# Nanobody recognition of the phosphocarrier protein HPr

Target, HPr from Bacillota: MKRYDFTITSDRGLHAQPVATLASIACKSASCVTLEYDGGEIDVSNAIRLMSACISYNDKVSLIVSGSDEDETMEKLKEIVTSQLL

Starting nanobody: AVQLQASGGGFVQPGGSLRLSCAASGFSISTYAMGWFRQAPGKEREFVSYISITGGITYYEDSVKGRFTISRDNSKNTVYLQMNSLRAEDTATYYCAAPQGYYDVDDPGGYAYWGQGTQVTVSS

The site spans the target's N-terminal strand (M1 to D5), a strand and turn (T34 to E41), the strand carrying K60 and I64, and a helix bearing M74 and K78. The binder's CDR2 meets target E36, while CDR3 pairs backbone to backbone with the N-terminal strand. Numbering is sequential along each chain, not by an antibody scheme, and all substitutions are in the binder.

Every structure and every effect on binding here is a computational prediction, not a measurement.

## Trial 1: Y50->D/T54->H/G56->Y/Y102->T

Predicted affinity increases greatly with Y50->D/T54->H/G56->Y/Y102->T, and all four substitutions are carried forward. Where glycine only grazed the target, Y56 lies against target E36 and the D38 to G40 turn, hydrogen-bonding to the D38 backbone. H54 trades threonine's side-chain bonds to target E36 and E41 for packing on Y37 and D38 and a bond to the K60 backbone.

Binder D50 forms a salt bridge with target R3 in place of a hydrogen bond, and the smaller T102 bonds to target K78 instead of E75. A glycine-rich turn plausibly suits a flat ring, but no substitution can be credited alone.

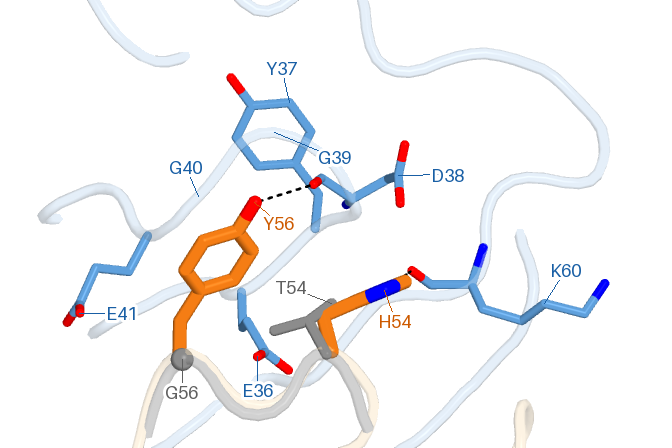
T54->H/G56->Y near target E36 to E41 and K60, with the old binder laid onto the new pose, old side chains gray, new ones orange and target residues blue. Each close-up shows one of several predicted models, with close polar atoms joined by dashes; the discussion ignores those that don't recur across predictions.

## Trial 2: D50->W/Y103->W/V105->F

D50->W/Y103->W/V105->F ranks far lower than the best design so far. All three original residues touch target R3, and binder Y103 and V105 also pair with the target backbone. Larger rings may crowd this strand, though the variant cannot be placed reliably.

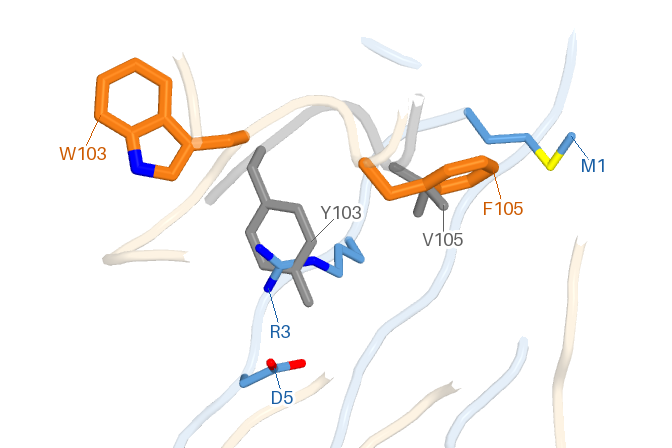
Y103->W/V105->F beside target M1, R3 and D5.

## Trial 3: T31->A/G55->E/Y59->L/T102->D

T31->A/G55->E/Y59->L/T102->D is predicted to weaken binding. Binder A31 still touches target K60, but E55 loses glycine's backbone bond to target E36, and L59 scarcely reaches target M1. D102 gains salt bridges to target K2 and K78, a benefit perhaps offset by the like charge of nearby E75.

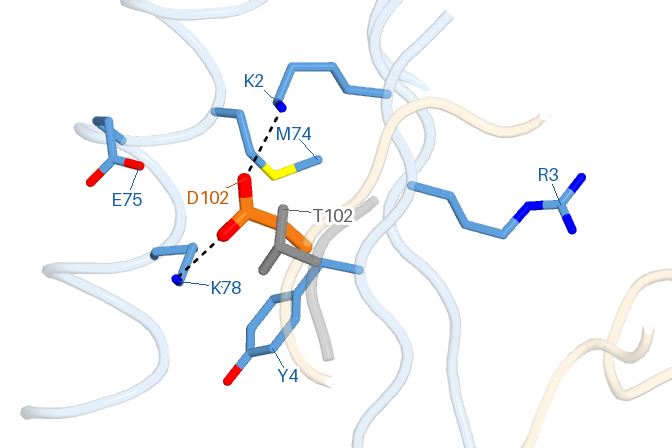
T102->D among target K2, Y4, M74, E75 and K78.

## Trial 4: D50->W/Y56->H/V105->W

D50->W/Y56->H/V105->W is predicted to destabilize the complex greatly. H56 retains only target D38 among tyrosine's partners, and binder H54 and G55 lose their backbone bonds to target E36, suggesting a loosened CDR2. W50 touches target R3 without a salt bridge, while W105 loses valine's backbone pairing with target M1.

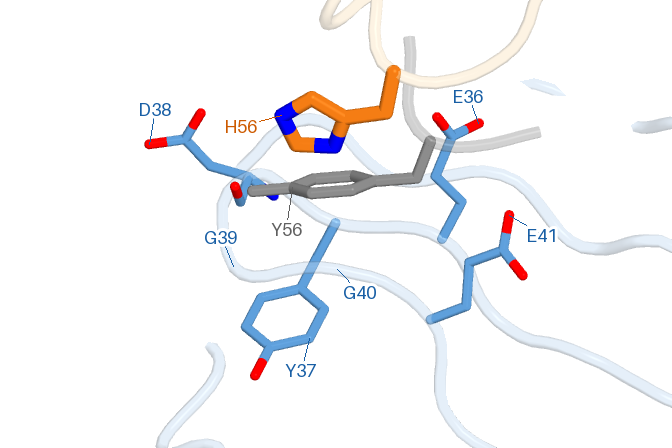
Y56->H beside target E36 to E41.

## Trial 5: T31->Q/S52->H/T102->E

Predicted affinity decreases sharply with T31->Q/S52->H/T102->E. Q31 keeps contact with target K60. H52 gives up serine's hydrogen bond to target E36 and instead packs among R3, E36 and I64, bonding to R3. Binder E102 bridges target K2 and K78 but approaches E75. The lost bond and the repulsion may outweigh the added contacts.

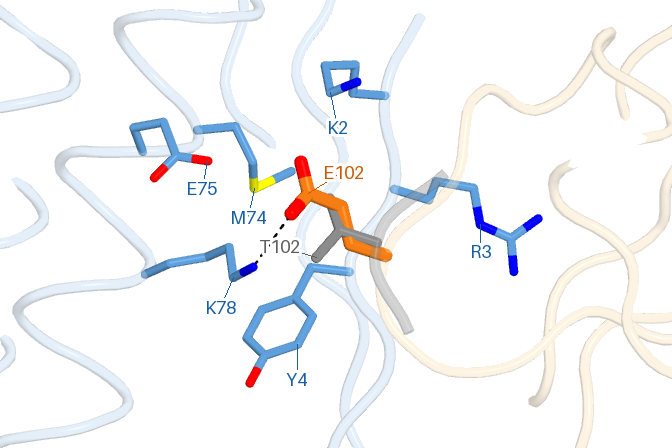
T102->E among target K2, Y4, M74, E75 and K78.

## Trial 6: S52->A/I53->E/Y56->F

S52->A/I53->E/Y56->F is predicted to be highly damaging. It removes the hydroxyls available to bond with target E36 and the D38 backbone, and puts an acid where isoleucine rested against target D5. Any of these could matter, but the modelled arrangement is uncertain.

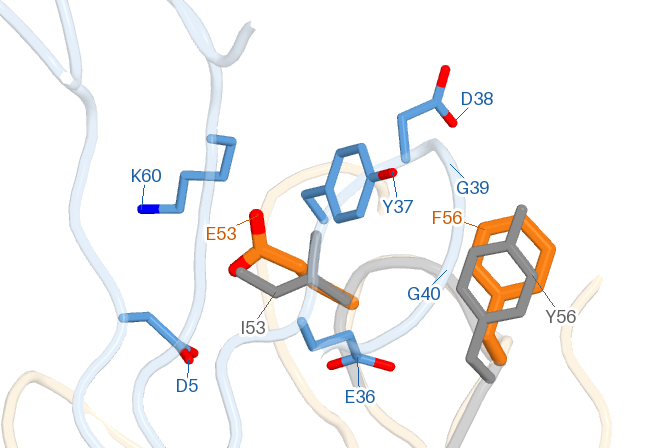
Y56->F/I53->E near target D5, E36 to G40 and K60.

## Trial 7: H54->Y/Y59->F/T102->W

H54->Y/Y59->F/T102->W ranks lower. Binder Y54 and F59 preserve their predecessors' contacts. W102 lies against target Y4 and M74 but lacks threonine's hydrogen bond to K78, a possible cause of the decline.

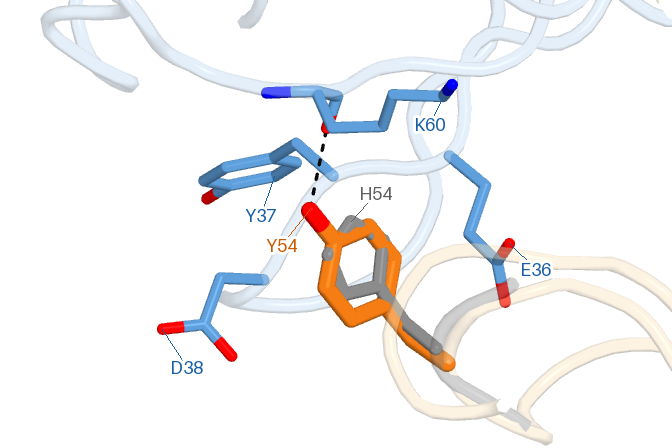
H54->Y beside target E36, Y37, D38 and K60.

## Trial 8: H54->K/Y56->R/I57->Y/P99->N

H54->K/Y56->R/I57->Y/P99->N is predicted to weaken binding greatly, and no dependable structure emerges. Positive charges might seem suited to target E36, D38 and E41, but they replace rings that pack there and bond to backbone. Shape may matter more than charge on this patch.

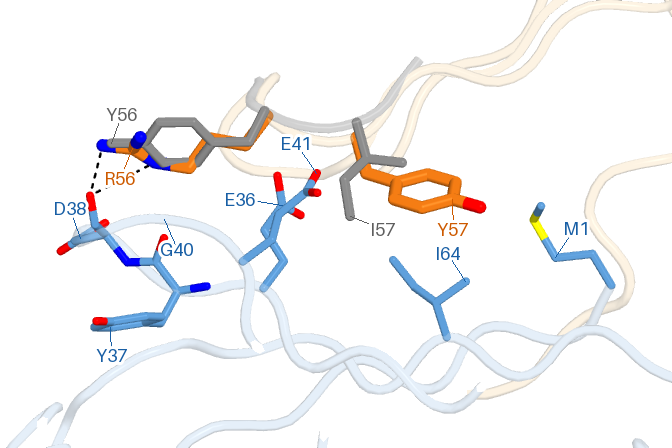
Y56->R/I57->Y near target E36, D38, E41 and I64.

## Trial 9: T31->D/I53->P/H54->S/Y56->G

Predicted affinity decreases steeply with T31->D/I53->P/H54->S/Y56->G. Both rings covering target E36 to G40 disappear, and proline may distort CDR2. With the binder's position unresolved, any pairing of its D31 with target K60 cannot be judged.

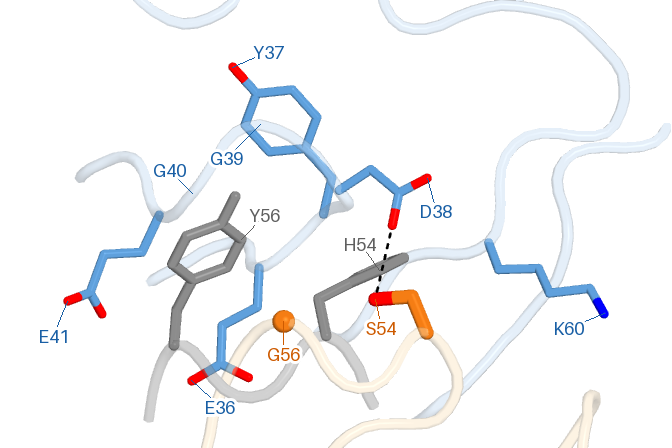
H54->S/Y56->G beside target E36 to E41 and K60.

## Trial 10: T31->D/D50->W/Y103->D

T31->D/D50->W/Y103->D is predicted to strengthen binding and becomes the best design so far. D31 turns simple contact with target K60 into a salt bridge. W50 exchanges its predecessor's salt bridge for packing against target R3 and I64, while binder I57 gains target T34 and I64. D103 sheds tyrosine's side-chain contacts with target R3 and D5 but keeps the backbone pairing.

Tryptophan at 50 is thus acceptable in this setting, so the results of trials 2 and 4 probably depend on its companions, which include an aromatic residue at 105 in both.

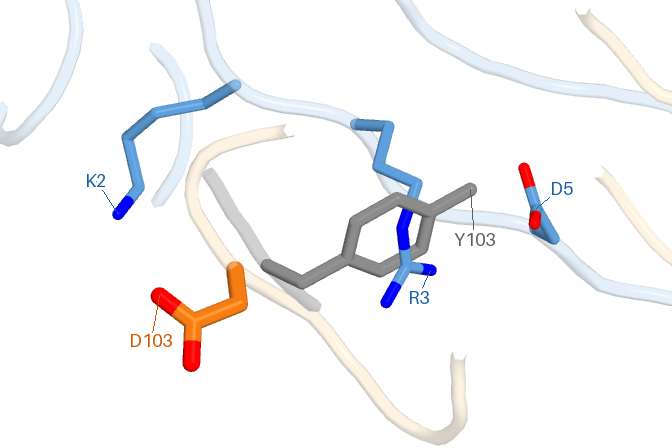
Y103->D beside target K2, R3 and D5.

## Trial 11: S52->G/Y56->A/G101->F/V105->Y

S52->G/Y56->A/G101->F/V105->Y ranks far lower than the trial 10 design and has no reliable placement. CDR2 loses side chains that hold target E36 and the turn, while CDR3 gains bulk that may obstruct its backbone bonds to target M1 and R3.

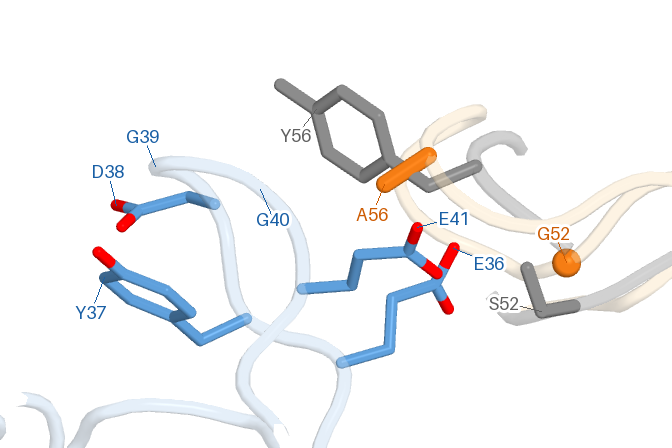
Y56->A/S52->G beside target E36 to E41.

## Trial 12: S52->T/G55->L/Y56->K/D104->P

S52->T/G55->L/Y56->K/D104->P is predicted to destabilize the complex severely. Three residues bonded to target E36 change together, and proline removes the charge that paired with target K2. The new contacts are too uncertain to interpret.

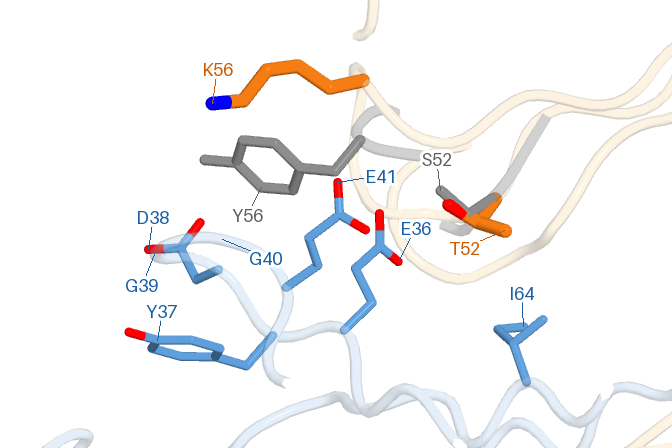
Y56->K/S52->T near target E36 to E41 and I64, with the variant laid onto the earlier design's pose.

## Trial 13: H54->S/Y56->G/T102->Y/D103->Y

H54->S/Y56->G/T102->Y/D103->Y is predicted to be very damaging, leaving the binding geometry unclear. Restoring the starting tyrosines to CDR3 apparently cannot make up for stripping the CDR2 rings from target E36 to G40.

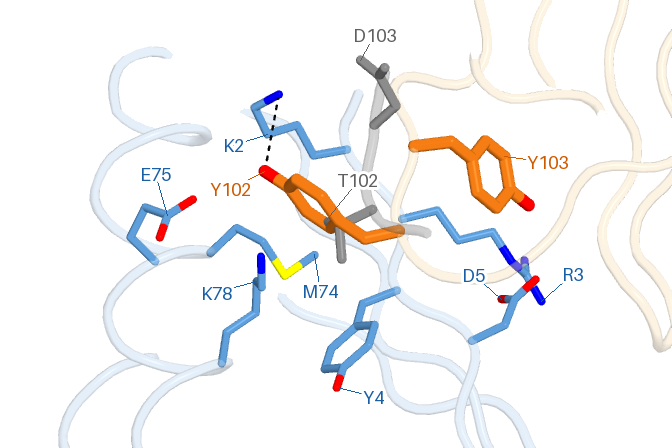
T102->Y/D103->Y near target K2 to D5, M74, E75 and K78.

## Trial 14: Y56->G/T102->Y/V105->Y

With Y56->G/T102->Y/V105->Y, predicted affinity decreases greatly. Glycine cannot cover the target turn, and tyrosines replace compact residues at target K78 and M1. Lost packing and crowding are both plausible, but no trustworthy structure separates them.

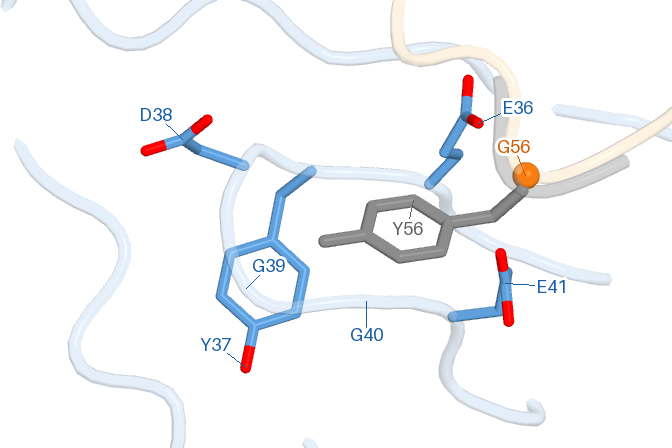
Y56->G beside target E36 to E41.

## Trial 15: Y56->N/I57->V/V105->I

Y56->N/I57->V/V105->I ranks far lower. N56 hydrogen-bonds to target E36 and the Y37 backbone but leaves D38 and G39 uncovered. V57 loses target T34, while I105 keeps valine's contacts. Elsewhere, binder T102 loses its bond to target K78. New polar bonds seem a poor exchange for the ring's coverage.

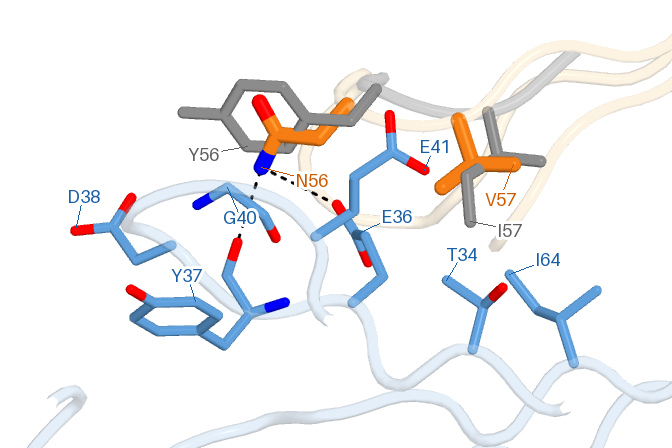
Y56->N/I57->V near target T34, E36, Y37, D38 and I64.

## Trial 16: Y56->T/Y59->R/V105->Y

Y56->T/Y59->R/V105->Y is predicted to weaken binding severely. Threonine is probably too short to span the target turn, and both residues touching target M1 change. The variant's orientation remains in doubt.

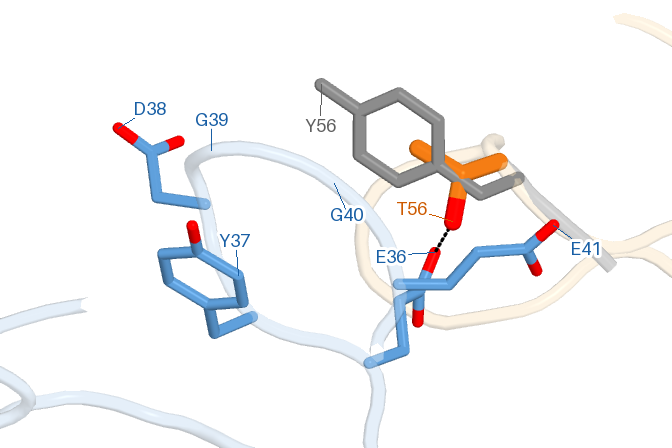
Y56->T beside target E36 to E41.

## Trial 17: W50->Y/I53->P/H54->S/P99->Q

W50->Y/I53->P/H54->S/P99->Q ranks far lower and lacks a convincing fit, although binder Y56 remains. Proline cannot donate a backbone hydrogen bond to target E36, serine may not reach histidine's partners, and two residues resting on target R3 are replaced.

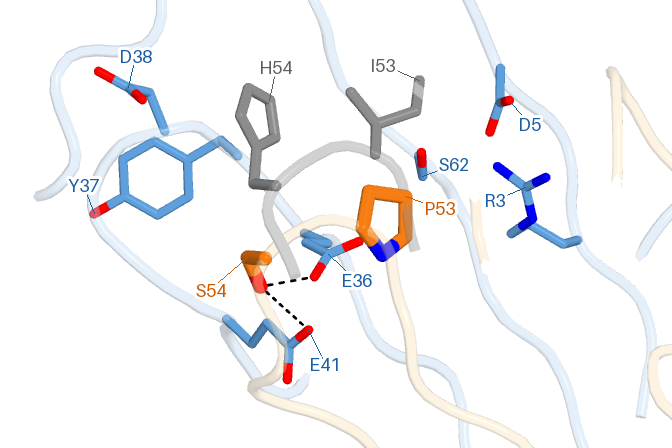
H54->S/I53->P near target D5, E36, Y37 and D38.

## The resulting design and what the target favors

The best design overall comes from trial 10. It carries T31->D/Y50->W/T54->H/G56->Y/Y102->T/Y103->D and ranks far higher than the start, with moderate confidence in its predicted interface.

Final nanobody: AVQLQASGGGFVQPGGSLRLSCAASGFSISDYAMGWFRQAPGKEREFVSWISIHGYITYYEDSVKGRFTISRDNSKNTVYLQMNSLRAEDTATYYCAAPQGTDDVDDPGGYAYWGQGTQVTVSS

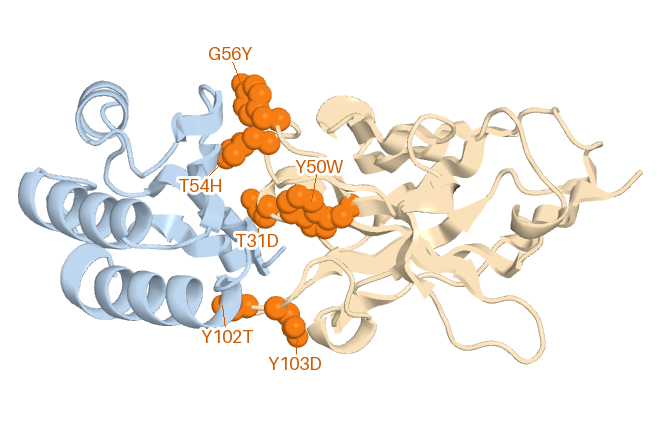
The whole final complex, with the target pale blue, the binder pale orange and side chains that differ from the start as orange spheres.

The predictions favor a CDR2 that surrounds target E36 with a small hydroxyl at 52 and backbone bonds from 53 to 56, keeping histidine at 54, glycine at 55 and tyrosine at 56. Every variant replacing Y56 ranks far lower, although none changes it alone.

In CDR3 they favor backbone pairing through 103 and 105, compact valine at 105, threonine at 102 beside target K78, and an acid at 104 facing target K2. An acid at 31 for target K60, tryptophan at 50 over target R3 and I64, and aspartate at 103 are favored as a group.

They disfavor combinations that put aromatic residues at 105, proline at 53, small or positively charged residues in place of the CDR2 rings, or an acid at 102 next to target E75.